Interviewer: The target is a FimD/PapC C-terminal domain-containing protein from an unclassified Pseudomonas.

Its sequence is: MPRRGAVVKASFAASRSEKALLNVRLKDGKQPPFGTPITNEKGASAGVVGQAGQVLLSVGEGKVYQMKWGEKAEQSCRIELDVSKALLVDGYRVADAVCK

The starting antibody Fv, numbered sequentially along each chain, is: VH: QVQLVQSGGEVKKPGASVKVSCKASGYTFTDYSISWVRQAPGQGLEWMGWIDSSDGKTNYEQKFQGRVTMTTDTSTGTAYMELRSLTSDDTAVYYCARLDLEFYNGKPTITMGVWGQGTTVTVSS VL: DIQLTQSPDSLAVSLGERATINCKSSQSLFDKYLGKNRLAWYQQKPGQPPKLLIYWASVLASGVPDRFSGSGSGTDFTLTISSLQAEDVAVYYCQQADDLSFTFGGGTKVDIK

Predicted starting complex, target first:
Amino acid sequence: MPRRGAVVKASFAASRSEKALLNVRLKDGKQPPFGTPITNEKGASAGVVGQAGQVLLSVGEGKVYQMKWGEKAEQSCRIELDVSKALLVDGYRVADAVCK
Amino acid sequence: QVQLVQSGGEVKKPGASVKVSCKASGYTFTDYSISWVRQAPGQGLEWMGWIDSSDGKTNYEQKFQGRVTMTTDTSTGTAYMELRSLTSDDTAVYYCARLDLEFYNGKPTITMGVWGQGTTVTVSS
Amino acid sequence: DIQLTQSPDSLAVSLGERATINCKSSQSLFDKYLGKNRLAWYQQKPGQPPKLLIYWASVLASGVPDRFSGSGSGTDFTLTISSLQAEDVAVYYCQQADDLSFTFGGGTKVDIK
């Protein structure tokens, strides 16, 4: 097993300080659906839910990110994340997050 | 090779301050946070706090709030820990450690993977 | 604040025999979402800095011999050395990471009987 999430890390040429590596869960503790798109406050794509709720998130100045996997209200939620308070490790801002 | 090399041991009187250095090499200093841990003689490990090497933000353990200052010099790849108002209870070996990611089945966790050799600080009257 | 209590404080074990070290947490370290316990074990040999042995309670770090194993869940954890070797004389610490802070147990000293 590679020591670092090798697939995710091997694909980046840009500075990793602009990225957050999140373990995301829903309010009930379950993983968000694999492949769920994540958008920032401007509606732009910021990432996608990977395996086991792992998200590589492109971070900006805003704190709020939207996940949506259907048209019903219960098929969406929001993440509030201040990445400046997440631990910096191997170029990523690493944190756990709850999507509410 | 990834390495953390600390400054030499120091003898201080009560009320003084000490500043320990931790020189990093073999990796991109600004990609990692540095944690500081101390160990009094015959005692266990005590986490003191960490510093983000990219922007200098810190998180201190409550016990040390107000007495500790952690800084970095990104041009030399060096982290510093200064402890003020020393008492004999501050006699210890002080370690720096780099925070690392460990992955298992695609899930990361943070560990202290790389440690400096330790710096002995003795506070005696 | 999470507190970690290790037992025993010390033990002496004959070469080749089993050593068992316990760590108890004041709060559950099990993350139901991840399906893992947020507990690590470190080894500190005399005169050396600590070295990571085990993370997520049971996963061996790279280069760690398989005579080391970790078990337990929730609040009760065990580090086992199945056949003690001379180089295993050390103090062993459990450690948790939660809310951007770290806490170590008080340590368990392992000696050869």
């Amino acid at each position: 097993m590679p020591r670092r999430g090798a697939v995710v890390k091997a694909s980046f040429a840009a500075s990793r300080s602009e990225k957050a590596l999140l373990n995301v869960r829903l309010k009930d503790g379950k993983q968000p659906p694999f492949g769920t798109p994540i958008t920032n406050e401007k509606g732009a794509s910021a990432g996608v839910v990977g395996q086991a709720g792992q998200v590589l998130l492109s971070v900006g100045e805003g704190k709020v990110y939207q996940m949506k996997w259907g048209e019903k209200a219960e098929q969406s939620c929001r993440i509030e994340l201040d990445v400046s308070k997440a631990l910096l490790v191997d170029g990523y801002r690493v944190a756990d997050a709850v999507c509410k | 090779q990834v390495q953390l090399v600390q400054s030499g041991g120091e003898v201080k009187k009560p009320g003084a301050s000490v500043k320990v250095s931790c020189k990093a090499s073999g990796y991109t200093f600004t990609d990692y946070s540095i944690s500081w841990v101390r160990q009094a003689p015959g005692q266990g490990l005590e986490w003191m706090g960490w510093i983000d090497s990219s922007d200098g933000k810190t998180n201190y353990e409550q016990k040390f709030q107000g007495r500790v200052t952690m800084t970095t010099d990104t041009s030399t790849g060096t982290a510093y820990m200064e402890l003020r108002s020393l008492t004999s209870d501050d006699t210890a070996v002080y370690y720096c450690a780099r925070l690392d990611l460990e992955f298992y089945n695609g899930k990361p966790t943070i560990t202290m993977g790389v440690w400096g050799q330790g710096t002995t600080v003795t506070v005696s009257s | 604040d999470i507190q970690l209590t290790q037992s025993p404080d010390s033990l002496a074990v004959s070469l080749g025999e089993r050593a068992t070290i316990n760590c108890k947490s004041s709060q559950s370290l099990f993350d139901k979402y991840l399906g893992k316990n947020r507990l690590a074990w470190y080894q500190q040999k005399p005169g050396q800095p600590p070295k990571l042995l085990i993370y997520w309670a049971s996963v061996l770090a790279s280069g760690v011999p398989d005579r080391f194993s970790g078990s337990g869940s929730g609040t009760d954890f065990t580090l086992t050395i199945s056949s003690l070797q001379a180089e295993d004389v050390a103090v062993y610490y459990c450690q948790q990471a939660d809310d951007l802070s770290f806490t170590f147990g008080g340590g368990t000293k392992v000696d050869i009987k």

Designer: Every structure and outcome here is a model's prediction, plausible but not confirmed by measurement.

Interviewer: What does heavy-chain Y32S do?

Designer: Computed binding stays about level. Tyr32 lies against the target's Val89 and Asp90 and hydrogen-bonds to Asp90. Serine gives up that packing but bonds to the Asp90 backbone. Heavy-chain Leu99 picks up Val89, perhaps compensating, while heavy-chain Asp31 and Lys107 lose some packing. The starting design remains the incumbent.

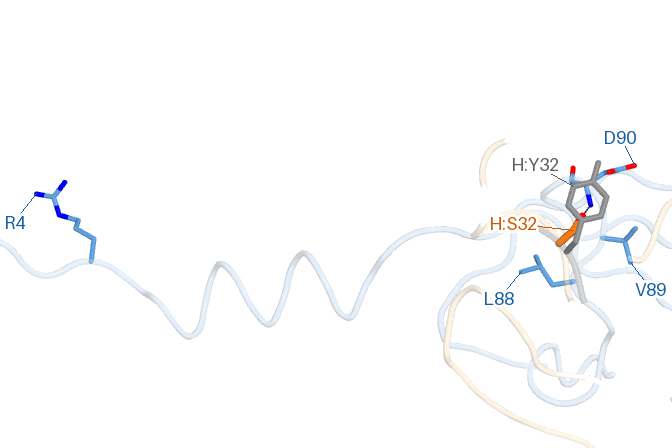
Heavy-chain Y32S near target Val89 and Asp90, with the old side chain gray, the new one orange and target residues blue. Dashes in these pictures mark polar contacts in a single prediction; the text counts only contacts that most of the models share.

Interviewer: How about heavy-chain E102L, in CDR-H3?

Designer: It brings a large predicted loss. Glu102 has no steady contact with the target, and the leucine design cannot be placed reliably, so the contacts offer no explanation. Glutamate stays.

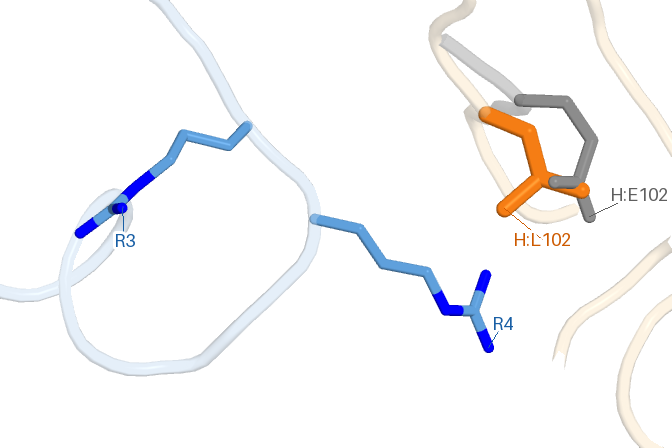
Heavy-chain E102L with target Arg3 and Arg4.

Interviewer: And heavy-chain K57Y, in CDR-H2?

Designer: That design underperforms badly in silico and is dropped. Lys57 only grazes the target's Ser84, and with tyrosine the model finds no convincing arrangement of the complex. A rigid, uncharged ring may suit the space beside this target loop less than a flexible, positive side chain does.

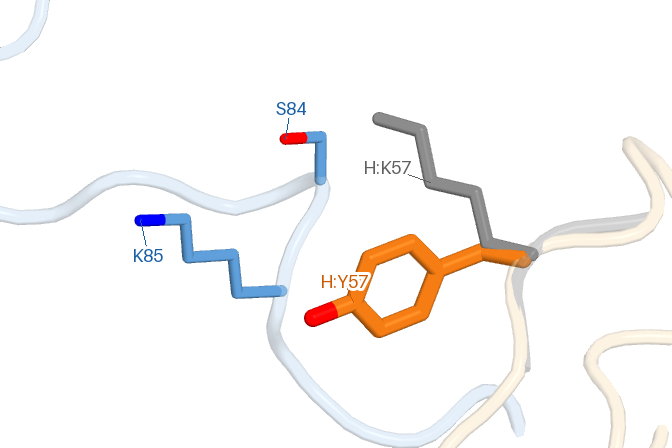
Heavy-chain K57Y, laid onto the earlier design's pose, with target Ser84 and Lys85.

Interviewer: What happens with heavy-chain S33D, in CDR-H1?

Designer: Computed binding goes down sharply. Ser33 hydrogen-bonds to the backbone of the target's Leu88 through both its own backbone and its hydroxyl. The aspartate design has no dependable pose. Aspartate probably brings a charge that is costly to bury beside the target's Leu87 and Leu88, so we keep serine.

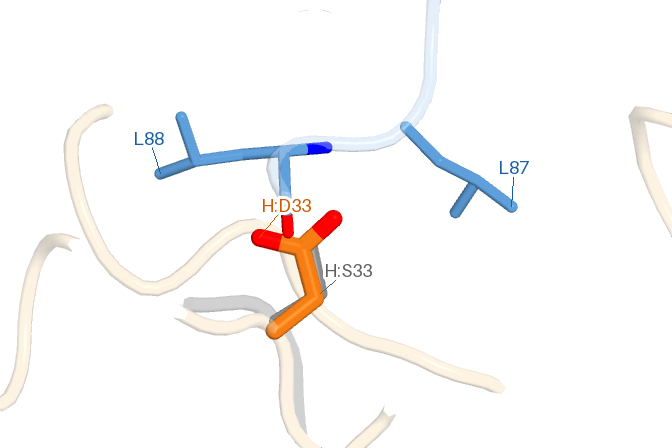
Heavy-chain S33D, laid onto the earlier design's pose, with target Leu87 and Leu88.

Interviewer: Where does heavy-chain I110K lead?

Designer: To a much weaker modelled interaction. Ile110, in CDR-H3, rests on a hydrophobic patch formed by the target's Leu87, Val89 and Val94. With lysine, the docking becomes uncertain, plausibly because a charged group would have to shed water against those nonpolar side chains. The incumbent stands.

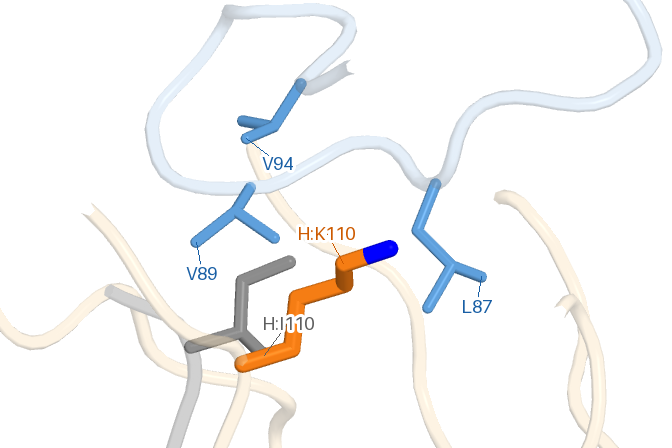
Heavy-chain I110K with target Leu87, Val89 and Val94.

Interviewer: What about heavy-chain D31G?

Designer: It underperforms in silico, so aspartate stays. Asp31 sits against the target's Asp90 and Gly91 and forms backbone-to-backbone hydrogen bonds with them. Glycine could in principle make the same bonds, but its design has no trustworthy pose. Its extra flexibility may loosen this part of CDR-H1.

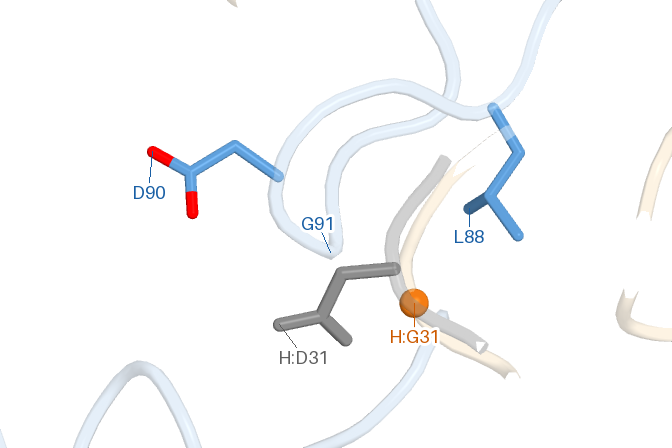
Heavy-chain D31G with target Leu88, Asp90 and Gly91.

Interviewer: How does heavy-chain L101I fare?

Designer: The predicted loss is large, and we keep leucine. Leu101 nestles against the target's Val89 and Val94, whereas the isoleucine design cannot be positioned with confidence. Both residues are hydrophobic and equal in size, so shape is the likely issue. Isoleucine branches closer to the backbone, which could disturb the fit or the CDR-H3 conformation.

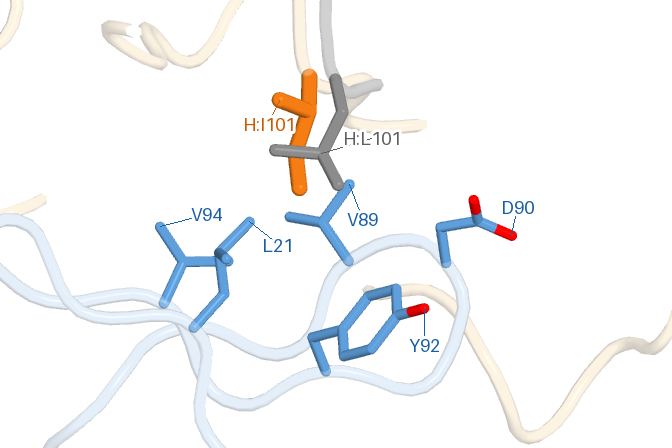
Heavy-chain L101I with target Val89 and Val94 among the residues drawn.

Interviewer: What does heavy-chain E102D give?

Designer: The modelled interaction gets far weaker, and the incumbent is unchanged. Again there is no stable Glu102 contact to lose and no reliable new pose to inspect. Aspartate preserves the charge yet fares poorly like leucine, so glutamate's length and charge may matter together, though the contacts cannot show why.

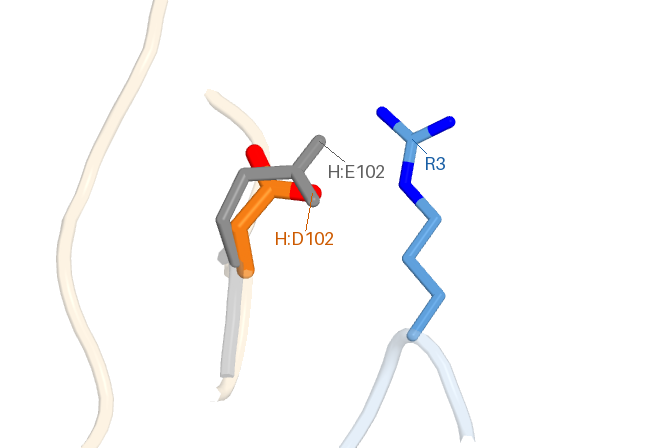
Heavy-chain E102D, laid onto the earlier design's pose, with target Arg3.

Interviewer: And heavy-chain P108F, also in CDR-H3?

Designer: Computed binding goes up. Pro108 touches the target's Leu21 and Asn23. Phenylalanine keeps both and extends to Leu22, Gln54 and Val94. The broad ring appears to cover strand surface that proline cannot reach, including part of the hydrophobic patch under heavy-chain Leu101 and Ile110. This design becomes the incumbent.

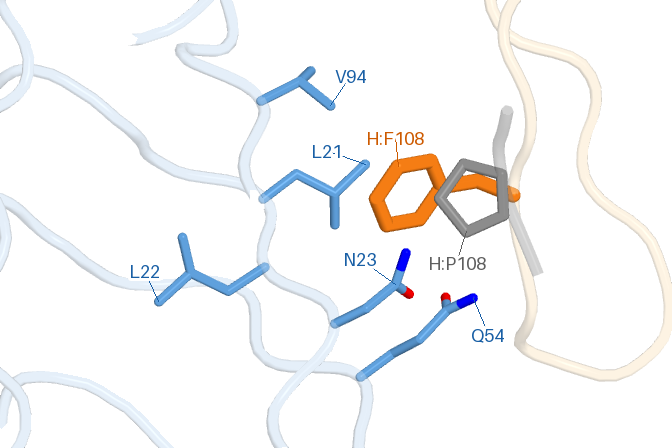
Heavy-chain P108F with target Leu21, Leu22, Asn23, Gln54 and Val94.

Interviewer: On that background, what does heavy-chain Y32N do?

Designer: There is no appreciable predicted change. Asparagine retains tyrosine's contact with the target's Val89 and a hydrogen bond to Asp90, but no longer packs against Asp90. Heavy-chain Leu101 now does, while heavy-chain Asp100 comes close to that same negative charge. Together with serine, this suggests the ring is dispensable when a polar group can reach Asp90. Without a gain, we keep Tyr32.

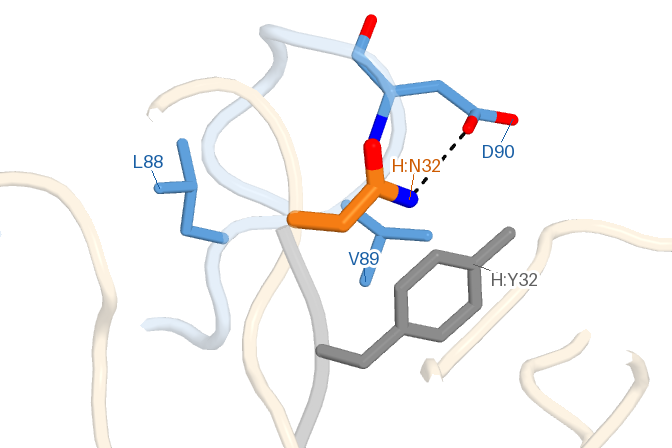
Heavy-chain Y32N with target Leu88, Val89 and Asp90.

Interviewer: How about heavy-chain D31S?

Designer: It ties with the incumbent in silico and is not carried forward. Serine preserves the backbone hydrogen bonds to the target's Asp90 and Gly91 and still leans on Asp90, losing only the packing on Gly91. Given the glycine result, I infer that a well-held backbone matters more here than the charge.

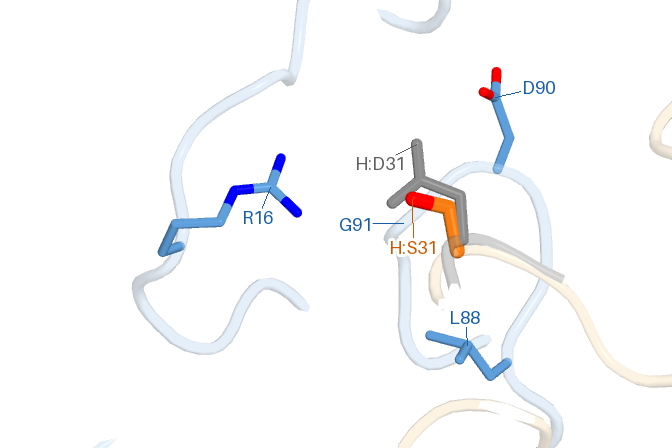
Heavy-chain D31S, with the old binder laid onto the new pose, near target Asp90 and Gly91.

Interviewer: What comes of heavy-chain S33M?

Designer: Computed binding is essentially unchanged. Methionine loses the hydroxyl's bond to the target's Leu88, keeps the backbone one, and adds packing against Leu87 and Leu88. Heavy-chain Asp31 also ends up near the like-charged target Asp90. These effects may cancel, and the tolerated bulk suggests aspartate's problem is charge rather than size. The incumbent keeps serine.

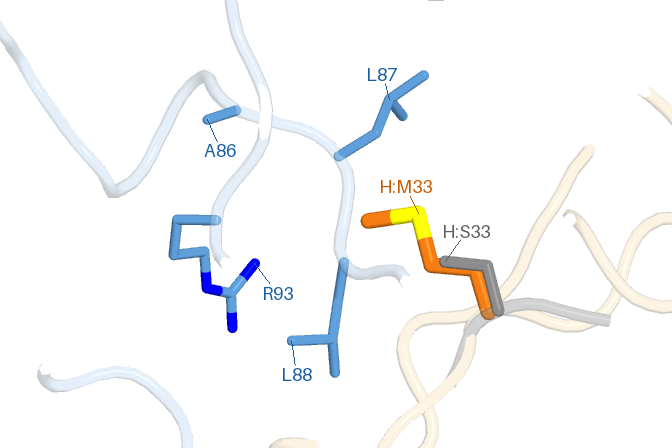
Heavy-chain S33M with target Ala86, Leu87, Leu88 and Arg93.

Interviewer: And heavy-chain D52N, in CDR-H2?

Designer: The result is a steep predicted loss. Asp52 lies against the target's Leu88 and forms a salt bridge with Arg93. Asparagine has nearly the same shape but no charge, and the model cannot settle on a complex. That points to the salt bridge as an anchor, so Asp52 stays.

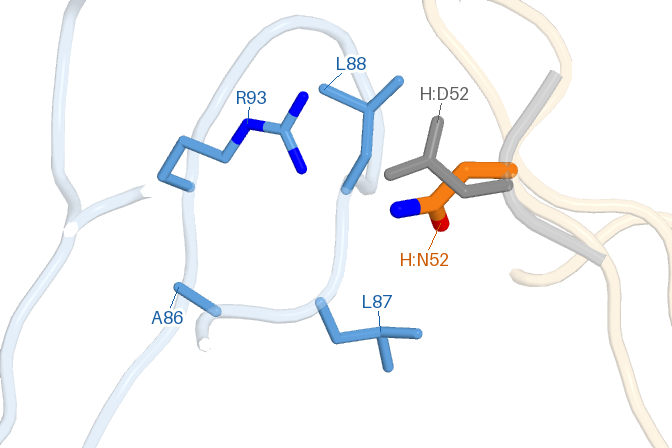
Heavy-chain D52N, laid onto the earlier design's pose, with target Leu88 and Arg93.

Interviewer: What is the effect of heavy-chain K57R?

Designer: The modelled interaction gets stronger. Where lysine merely brushes the target's Ser84, arginine hydrogen-bonds to the backbone of Ser84 and Ala86 and lies along Lys85. Its guanidinium group can donate to several carbonyls at once, which tyrosine cannot, and this seems to outweigh the nearby positive charge of the target's Arg93. The substitution joins P108F in the incumbent.

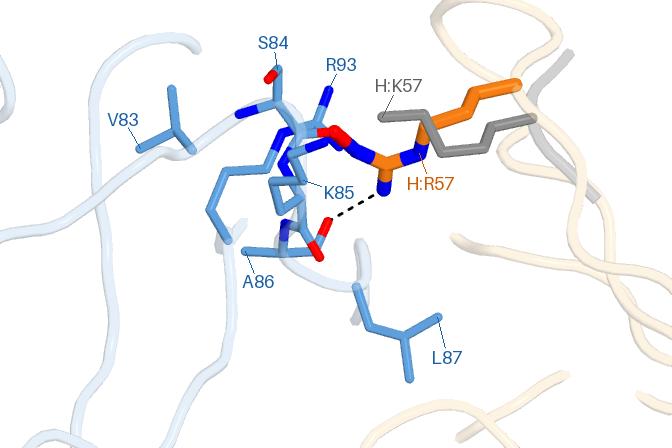
Heavy-chain K57R with target Ser84, Lys85, Ala86 and Arg93.

Interviewer: And heavy-chain S33T?

Designer: It outperforms the incumbent in silico and is kept. Threonine makes the same hydrogen bonds to the target's Leu88 as serine, so its own contacts do not explain the gain. Its added methyl may steady the hydroxyl or the loop. Elsewhere, heavy-chain Arg57 shifts its packing from the target's Lys85 to Ser84, light-chain Leu100 settles against Lys85, and heavy-chain Phe108 against Gln54.

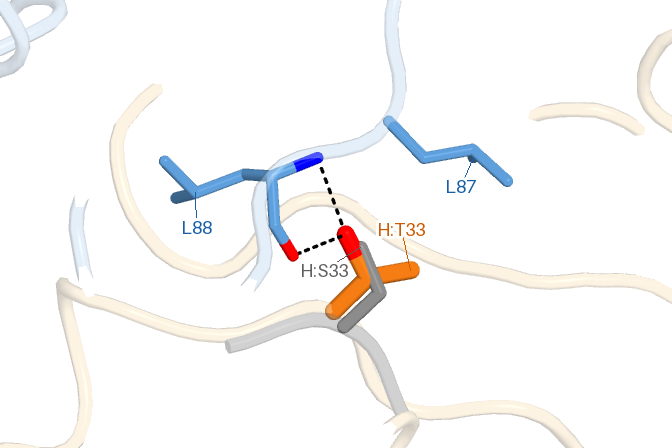
Heavy-chain S33T with target Leu87 and Leu88.

Interviewer: Which design is best overall?

Designer: The one combining heavy-chain S33T, K57R and P108F. Its computed binding is far above the starting design's, although the modelled interface is only moderately certain.

Its sequence is: VH: QVQLVQSGGEVKKPGASVKVSCKASGYTFTDYTISWVRQAPGQGLEWMGWIDSSDGRTNYEQKFQGRVTMTTDTSTGTAYMELRSLTSDDTAVYYCARLDLEFYNGKFTITMGVWGQGTTVTVSS VL: DIQLTQSPDSLAVSLGERATINCKSSQSLFDKYLGKNRLAWYQQKPGQPPKLLIYWASVLASGVPDRFSGSGSGTDFTLTISSLQAEDVAVYYCQQADDLSFTFGGGTKVDIK

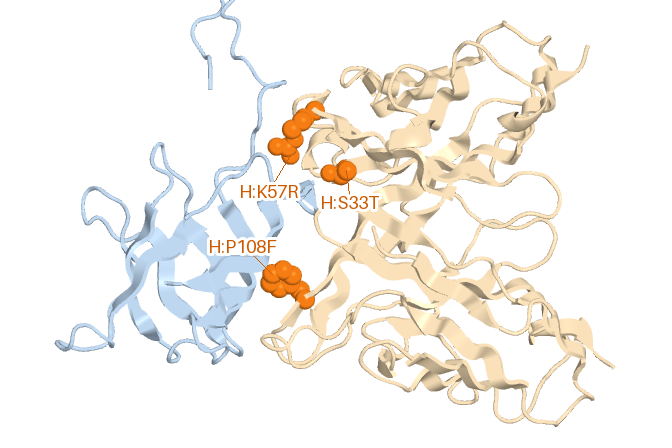
The whole final complex, with the target pale blue, the binder pale orange and the side chains that differ from the start as orange spheres.

Interviewer: What does this target want from a binder?

Designer: The predictions favor well-shaped hydrophobic side chains over the target's Leu87, Val89 and Val94, supplied by heavy-chain Leu101 and Ile110, with an aromatic at heavy-chain 108 reaching toward Leu21 and Asn23. They also favor hydrogen bonds to the target's backbone: heavy-chain Thr33 to Leu88, Arg57 to the loop around Ser84, and the backbone of heavy-chain 31 to Asp90 and Gly91. Heavy-chain 52 should stay negative for the target's Arg93, while heavy-chain 32 accepts smaller polar residues.

Light-chain Tyr33, Leu34 and Leu100 add packing, and light-chain Arg38 pairs with the target's Asp96, but no substitution tests them.

On the heavy chain, the predictions argue against lysine at 110, aspartate at 33, glycine at 31 and tyrosine at 57. They also counsel caution with conservative-looking substitutions, since L101I, D52N and E102D each bring a large computed loss, the last at a position with no steady target contact.